# Editing a minibinder against a bacterial nucleotidyltransferase

A tryptophan lies among lysines and an arginine on a helix of the target, a nucleotidyltransferase family protein from Pseudomonadota, offering a flat aromatic face in positively charged surroundings. A 65-residue minibinder is designed to cover it and the neighboring surface.

Target sequence: MSEALEHHLVQAIQRNRWNALILSRAAQLGFEDWWLTAGCIAQSVWNVACDRDIHAGILDYDLFYFDPDTSWDAENEVISEAARIFSDVPVEVQVRNQARVPLWYEKKFGISFGSVHRASDGIDRFPCATVAVGVRLLNEKLEVYSPFGLTSLFEGVLKPNRTLPIPDVYEEKTRRWQREWPHLRREPW

Starting binder: MRRYRDLTKEEKEELSITPFLSPDGDTWLTLGEIAEYVAHGREPLTPAQRAEVEAEFAERGIELE

Structure prediction before any mutation:
């Protein structure tokens, strides 16, 4: 679709030392179905746009994976393995089995998350379409998953994704992002 | 009271699906996730958030390590 934007995304991601290290090692967790996603991806692009340090303001690095074994023991073992693999990475690398999200989502939001059959199902359901972007290393090449495209990300336009009815989450996240990255413009829910 | 590590498998599983806070506003952490990250020497929380989590565990009779 937009190969020029994918190229720019990959360049921004590779400039972020922690994104690059996580991408190079994530396969060691033993899952084929994984994506580095959300804030660490989008915020790297926004830091370039603002001519800031590429790492500025990025607190969490989210690694989504899919494991049909939804037991806590299985996910906790992945948490333990990630702690070993990323022990020299000074940022928080959070591993999240997307198959477990439905187990707690309704308790928090009062609505069903829906069935999960792959890690990208979680990306598809982010309340902000602009940050619904995943990157992974596959066969020594960075693969980009961008179900809503990359245009709004690079234009700095925060757009809602109403797949799940969580307008308060969208409003809170987008207002916070505008404070940290002032070039961002938000569309209302 | 009881240490988190001494909880039963069933108690840890219940905490693993109990959403509690979102430290960066982007993703939510469950009490179980927080406890395991802390056990691994990770510090995903600000001091104020850490105090909030410790208070919640204390209300449940659990000491977070």
């Amino acid at each position: 679709m937009s190969e020029a934007l994918e190229h720019h995304l990959v360049q921004a991601i590779q400039r972020n030392r922690w994104n690059a290290l996580i991408l190079s090692r994530a396969a060691q967790l033993g899952f084929e179905d994984w994506w580095l996603t959300a804030g660490c991806i989008a915020q790297s692009v926004w830091n370039v746009a603002c001519d800031r340090d590429i790492h500025a303001g990025i607190l969490d690095y989210d690694l989504f994976y899919f494991d049909p074994d939804t037991s806590w023991d299985a996910e906790n073992e992945v948490i333990s393995e990630a702690a070993r693999i990323f022990s020299d990475v000074p940022v928080e690398v959070q591993v999240r089995n997307q198959a477990r999200v439905p187990l707690w989502y309704e308790k928090k939001f009062g609505i069903s998350f829906g069935s999960v059959h792959r890690a990208s199902d979680g990306i598809d359901r982010f309340p902000c379409a602009t940050v619904a972007v995943g990157v992974r290393l596959l066969n020594e090449k960075l693969e980009v998953y961008s179900p809503f495209g990359l245009t709004s990300l690079f234009e700095g336009v925060l757009k809602p994704n109403r797949t799940l009815p969580i307008p308060d989450v969208y409003e809170e996240k987008t207002r916070r992002w505008q404070r940290e990255w002032p070039h961002l413009r938000r569309e209302p829910w | 009271m009881r240490r988190y590590r001494d909880l039963t498998k069933e108690e840890k599983e219940e905490l693993s699906i109990t959403p509690f806070l979102s430290p960066d506003g982007d993703t939510w952490l469950t009490l179980g996730e927080i406890a395991e990250y802390v056990a691994h020497g990770r510090e995903p929380l600000t001091p104020a958030q850490r105090a909030e989590v410790e208070a919640e565990f204390a209300e449940r009779g659990i000491e977070l390590e």

Every structure and binding effect described here is a computational prediction, not a measurement. Each variant is made by editing the best binder so far, the incumbent, and is compared with it.

## 1. Pro19Arg/Trp28Ala

Next to the incumbent, the Pro19Arg/Trp28Ala variant is predicted to bind far worse. In the starting binder, Pro19 and Trp28 reach from separate strands to target Trp104 and Lys108, and the Trp28 backbone hydrogen-bonds to target Arg96. The variant has no reliable modelled pose. Removing a large ring and adding positive charge near lysines could both hurt, so the starting design stays.

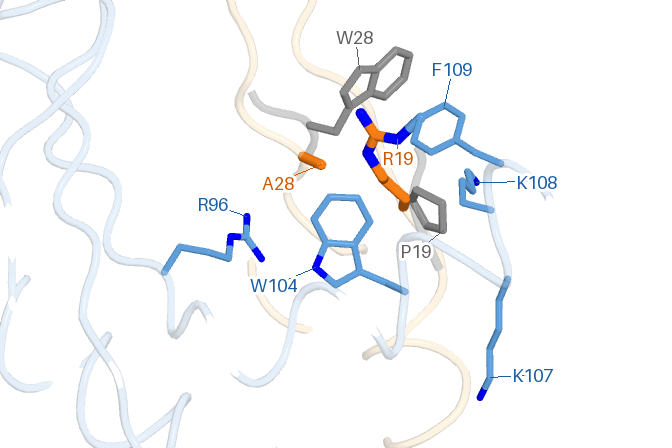
Pro19Arg/Trp28Ala near target Trp104 and Lys108, with old side chains gray, new ones orange and target residues blue. Here and below, any dashes link polar atoms that lie close in one sampled model; the text follows the consensus of the predictions, so the two can differ.

## 2. His40Asn

The His40Asn variant is likely to bind about as well as the incumbent. His40, on the binder's second helix, hydrogen-bonds to target Ser80 and rests against Ser80 and Ala83. Asparagine keeps only the Ala83 contact, suggesting that the hydrogen bond contributes little. The edit is not kept.

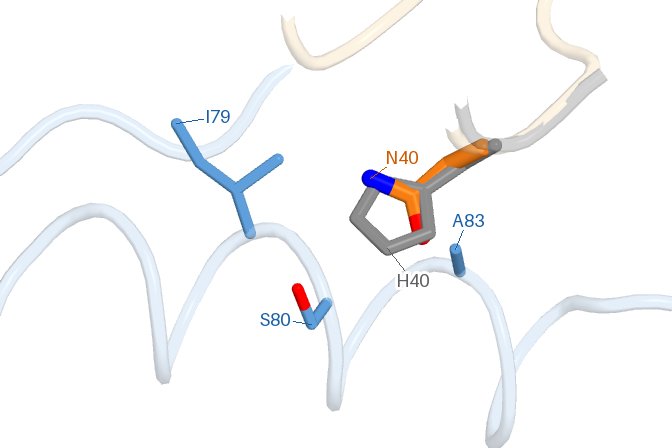
His40Asn beside target Ile79, Ser80 and Ala83.

## 3. Ser16Thr/Glu33Asp

The Ser16Thr/Glu33Asp change sharply decreases the binder's predicted affinity. Ser16, on the first helix, hydrogen-bonds to target Arg100, while Glu33, on the second, forms a salt bridge with target Arg96. Both touch target Trp72. Threonine adds a branch and aspartate shortens the acid's reach, but with no dependable pose neither can be singled out. Both are discarded.

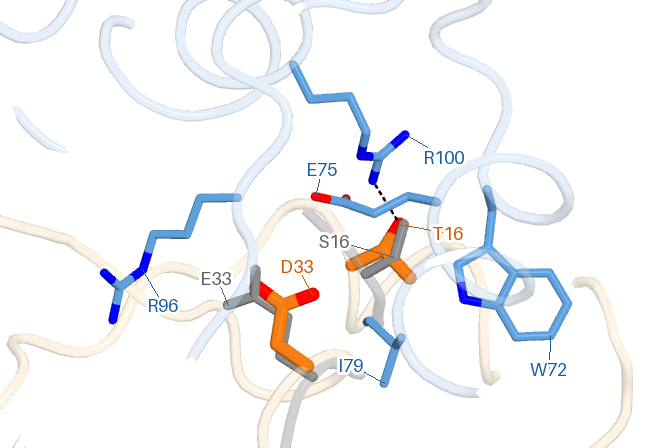
Ser16Thr/Glu33Asp with target Trp72, Arg96 and Arg100.

## 4. His40Met

For the binder carrying His40Met, predicted association is on par with the incumbent. Methionine gives up the hydrogen bond to target Ser80 and lies against Ile79 and Ser80, while binder Arg42 picks up target Ala83. The position appears to accept polar and nonpolar side chains alike. His40 stays.

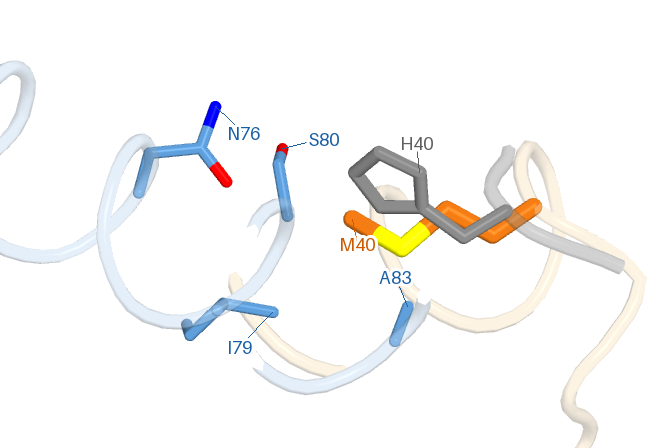
His40Met beside target Asn76, Ile79, Ser80 and Ala83.

## 5. Ile17Tyr/Pro19Trp

The binder carrying Ile17Tyr/Pro19Trp underperforms the incumbent in predicted binding. On the first helix, Tyr17 keeps isoleucine's contact with target Leu103 and adds Trp104. Trp19, however, holds none of proline's contacts with target Trp104, Lys107 and Lys108, and binder Glu14 loses its salt bridge to Lys107. The two rings may be too bulky here, and the pair is dropped.

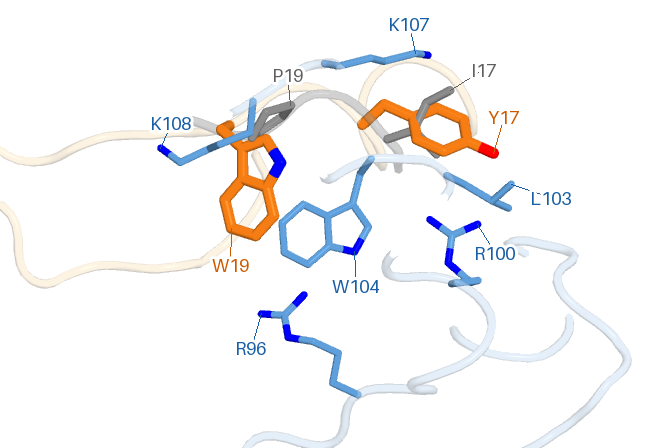
Ile17Tyr/Pro19Trp near target Leu103, Trp104, Lys107 and Lys108.

## 6. Arg5Glu/Tyr37His

Arg5Glu/Tyr37His registers a rise in predicted affinity. Binder position 5, in a loop, makes no lasting target contact as either residue. On the second helix, Tyr37 lies against target Ile79 and Gln94 and hydrogen-bonds to the Val95 backbone, whereas histidine only grazes Ile79. Elsewhere, binder Ile17 gains target Lys107 as Pro19 loses it, among other shifts. These contacts do not explain the gain, and neither edit is tested alone. This variant becomes the incumbent.

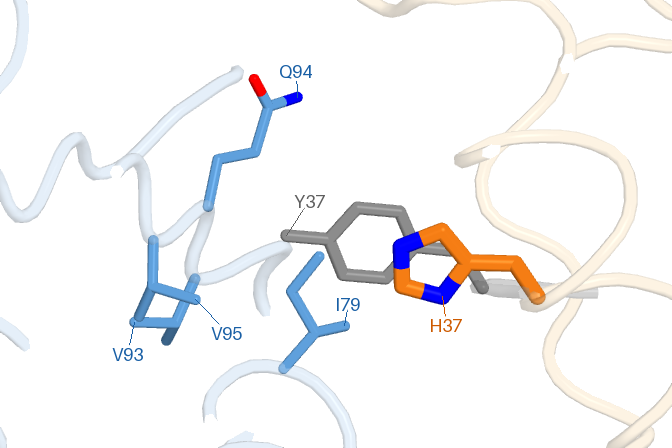
Tyr37His beside target Ile79, Gln94 and Val95.

## 7. Ser16Thr/Glu43Tyr

Next to the incumbent, Ser16Thr/Glu43Tyr is predicted to bind much worse. Thr16 preserves serine's contacts with target Trp72 and Arg100. In a binder loop, Tyr43 hydrogen-bonds to target Glu92 and Gln94, where glutamate has no steady partner. Binder Ile17 slips off target Lys107, but that hardly accounts for so large a loss. Ser16Thr also appears in variant 3, making it a suspect, though an unproven one. Neither edit is kept.

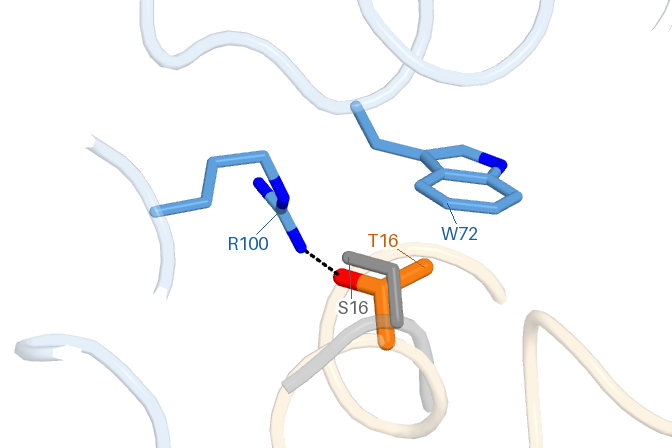
Ser16Thr beside target Trp72 and Arg100.

## 8. Glu63Arg

The Glu63Arg variant is likely to bind about as avidly as the incumbent. Neither side chain at this loop position near the binder's C-terminus settles against the target, which probably explains why reversing the charge matters so little. Glu63 stays.

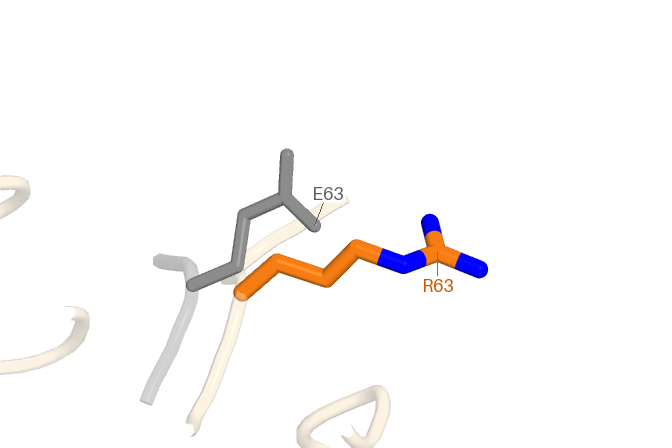
Glu63Arg, with no target residue close enough to draw.

## 9. Ile17Met

The Ile17Met change decreases the binder's predicted affinity. In the incumbent, Ile17 nestles against target Leu103, Trp104 and Lys107, but methionine reaches only Leu103. Both are hydrophobic, so shape probably matters: a compact, branched side chain seems to fill this patch better than a flexible, unbranched one. Ile17 is retained.

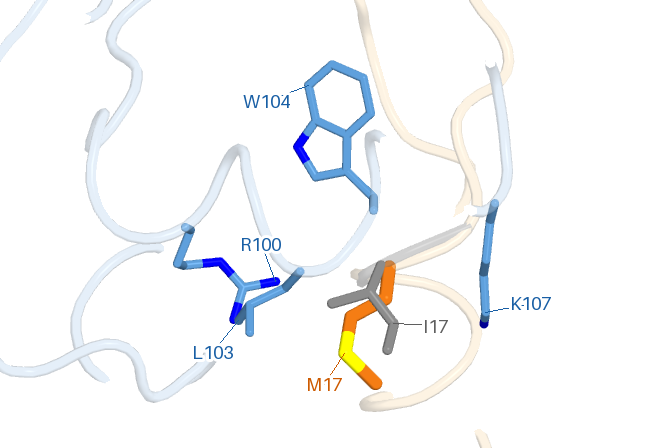
Ile17Met beside target Leu103, Trp104 and Lys107.

## 10. Lys12Val/Glu33Phe

For the binder carrying Lys12Val/Glu33Phe, predicted association is strongly disfavored. Position 12, on the binder's first helix, just brushes target Trp72 before and after. Phe33 spreads across target Ile79, Gln94 and Arg96 but cannot form glutamate's salt bridge to Arg96. Binder Ser22 and Pro23 gain contacts around target Asp60, while Ile17 and Arg42 lose some of theirs. The ring may nudge the binder out of position, though the valine could also contribute. Both edits are set aside.

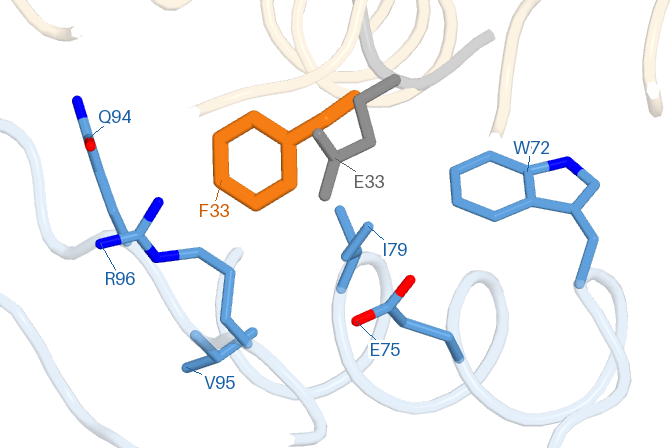
Glu33Phe among target Ile79, Gln94 and Arg96.

## 11. Gly25Trp

The binder carrying Gly25Trp roughly matches the incumbent in predicted binding. Gly25, in the loop between the binder's strands, skims target Lys173 and Arg176, and tryptophan only skims Arg176. Binder Trp28 gains target Val169, and Asp24 moves clear of the like charges of target Asp60 and Asp62. The new ring itself finds little to lean on, and it is not adopted.

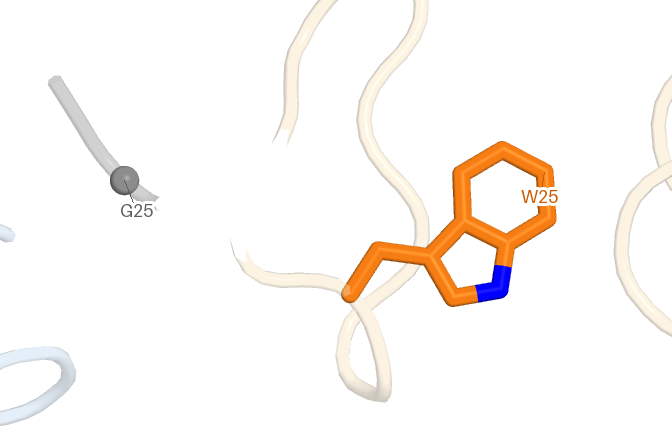
Gly25Trp, with the old binder laid onto the new pose and no target residue close enough to draw.

## 12. Lys9Met

Lys9Met registers a drop in predicted affinity. Lys9, on the binder's first helix, forms a salt bridge with target Asp73. Methionine is similarly long but uncharged, and it finds no stable contact. The charge pair therefore seems useful, and Lys9 stays.

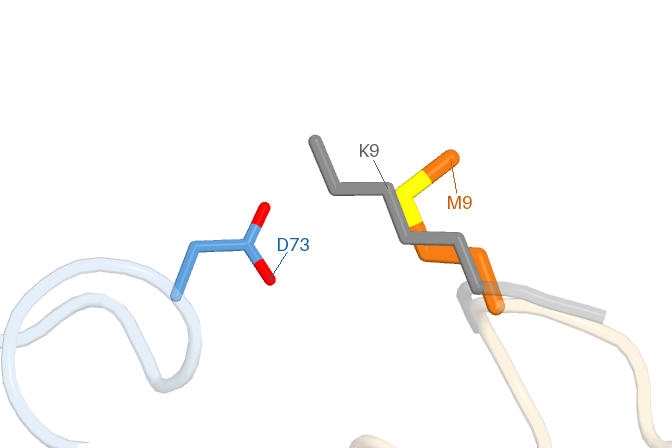
Lys9Met beside target Asp73.

## 13. Ile17Glu

Next to the incumbent, the Ile17Glu variant is predicted to bind far worse. Glutamate still touches target Leu103 and gains a salt bridge and a backbone hydrogen bond to Lys107. However, it loses target Trp104, and binder Glu14 loses its own bridge to Lys107. The edit apparently trades one salt bridge for another while placing charge on a hydrophobic patch. It is rejected.

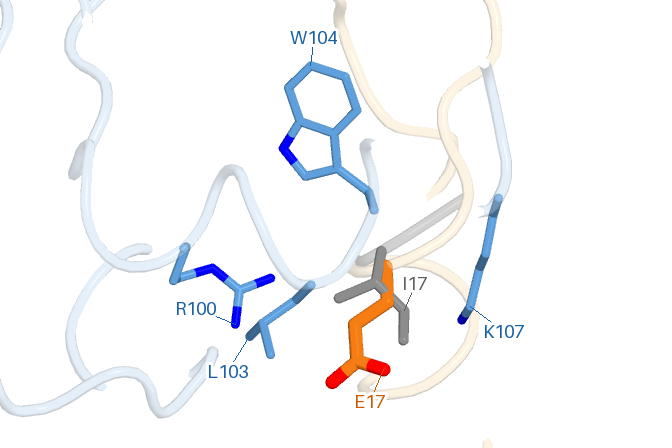
Ile17Glu beside target Leu103, Trp104 and Lys107.

## 14. Pro19Arg

The Pro19Arg variant is likely to bind much less avidly than the incumbent. Proline's ring sits against target Trp104 and Lys108, and with arginine no trustworthy pose emerges. A long, positive side chain probably suits neither the space nor the nearby lysines. Because this edit is so damaging alone, variant 1 cannot tell us how much Trp28 matters. Pro19 stays.

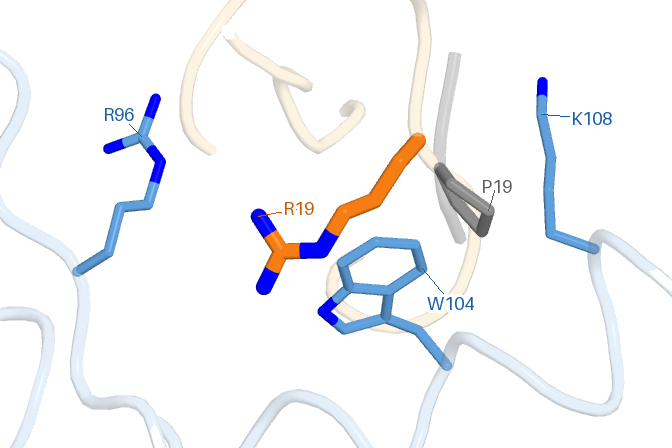
Pro19Arg near target Arg96, Trp104 and Lys108.

## 15. Glu13Asp

The Glu13Asp change increases the binder's predicted affinity. Glu13, on the first helix, makes only glancing contact with target Trp72, and the shorter aspartate sits near target Asp73, a pairing that would normally repel. Elsewhere, binder Pro23 meets target Asp60 and binder Leu29 meets target Gln94. A small shift in pose may be responsible, since the aspartate's own contacts do not explain the gain. Asp13 joins the incumbent.

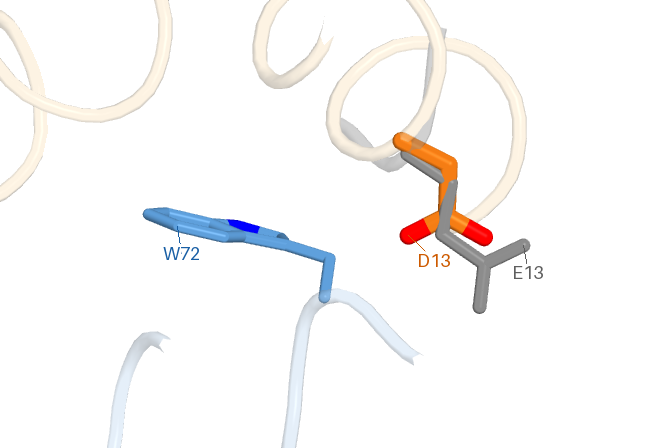
Glu13Asp beside target Trp72.

## 16. Asp26Tyr/Glu33Val

For the binder carrying Asp26Tyr/Glu33Val, predicted association is favored over the incumbent. Asp26, in the loop between the binder's strands, touches target Ala38, hydrogen-bonds to the Gly39 backbone and forms a salt bridge with Lys173, but lies near the like charge of Asp62. Tyrosine instead settles into a largely nonpolar pocket of target Phe126, Pro127, Cys128, Val131, Lys173 and Trp177.

Val33 gives up the salt bridge to target Arg96 while staying against Trp72 and Ile79. Binder Thr27 also reaches target Asp62, and His40 regains its hydrogen bond to target Ser80. Filling the pocket is an attractive explanation, but the two edits cannot be separated. Both are carried forward.

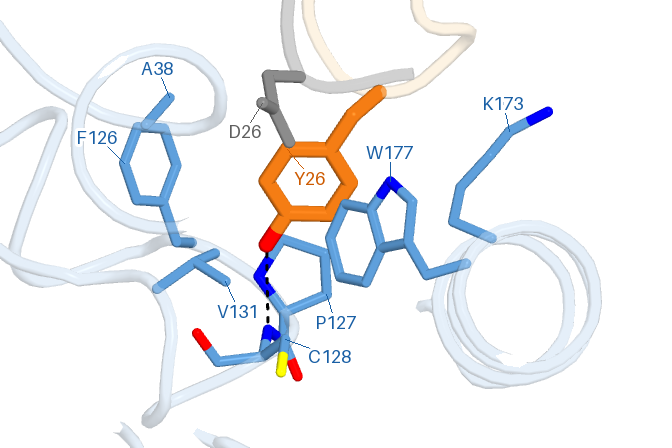
Asp26Tyr among target Phe126, Pro127, Cys128, Val131, Lys173 and Trp177.

## 17. Val33Gln/Val38Asn

The binder carrying Val33Gln/Val38Asn falls far below the incumbent in predicted binding. Gln33 keeps target Trp72 and hydrogen-bonds to Glu75 but leaves Ile79. Position 38, on the same binder helix, has no steady target contact either way, yet binder Arg42 and Glu43, in the following loop, both lose their bonds to target Glu92. Lost hydrophobic contact or a disturbed helix could be responsible. The incumbent stands.

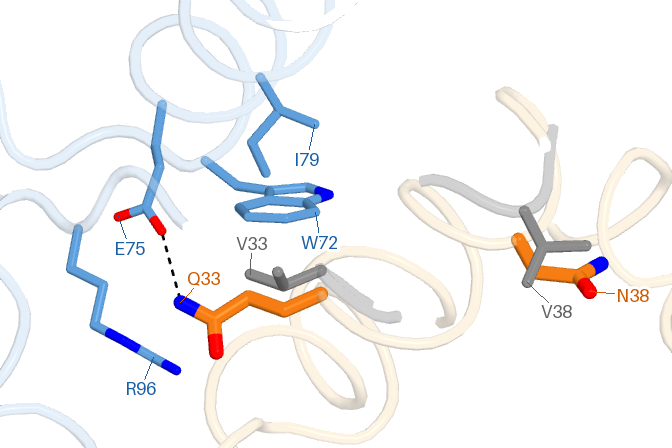
Val33Gln/Val38Asn, with target Trp72, Glu75, Ile79 and Arg96.

## 18. Val33Gln/His40Asn

Val33Gln/His40Asn registers a steep drop in predicted affinity. Gln33 again exchanges target Ile79 for a hydrogen bond to Glu75, while Asn40 touches target Ser80 and Ala83 without histidine's hydrogen bond. Binder Asp24 loses its hold on target Asp60 and Arg176, and Thr27 shifts from target Asp62 to Arg96. His40Asn alone is neutral in an earlier binder, so the glutamine shared with variant 17 is the likelier cause. Neither edit is kept.

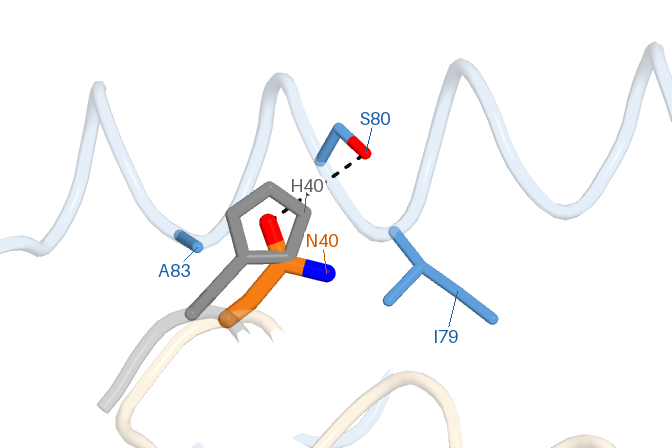
His40Asn beside target Ile79, Ser80 and Ala83.

## The resulting binder

The best design is variant 16, which carries Arg5Glu/Glu13Asp/Asp26Tyr/Glu33Val/Tyr37His. It is predicted to bind far better than the starting design, and its interface is modelled with confidence.

Final binder: MRRYEDLTKEEKDELSITPFLSPDGYTWLTLGVIAEHVAHGREPLTPAQRAEVEAEFAERGIELE

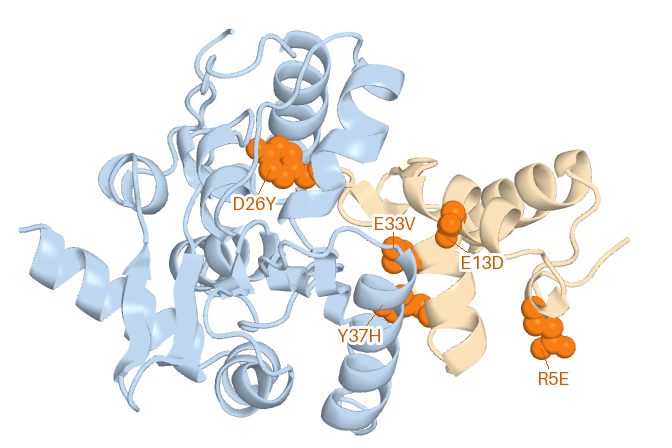
The whole final complex, with the target pale blue, the binder pale orange and side chains that differ from the start as orange spheres.

## What this target wants from a binder

Around target Leu103 and Trp104, the predictions favor compact nonpolar side chains, namely binder Ile17 and Pro19, with Trp28 alongside. They also favor binder Lys9 opposite target Asp73. Binder Glu14, Ser16 and Arg42 hold polar links to target Lys107, Arg100 and Glu92, respectively, although their individual worth is not isolated.

As a pair, the predictions favor an aromatic ring at binder position 26, in the pocket by target Phe126 and Trp177, and a small hydrophobic residue at 33, against target Trp72 and Ile79. Binder Asp13 and the Glu5/His37 pair are also favored, for reasons the contacts leave unclear. Binder positions 25, 40 and 63 tolerate the substitutions tried.

The predictions argue against charge or a long flexible chain at binder position 17, arginine at 19, and large rings at both together. Threonine at 16 and aspartate, phenylalanine or glutamine at 33 are best avoided, though each appears only alongside another edit. Throughout, a new hydrogen bond or salt bridge needs to be weighed against the contacts it displaces.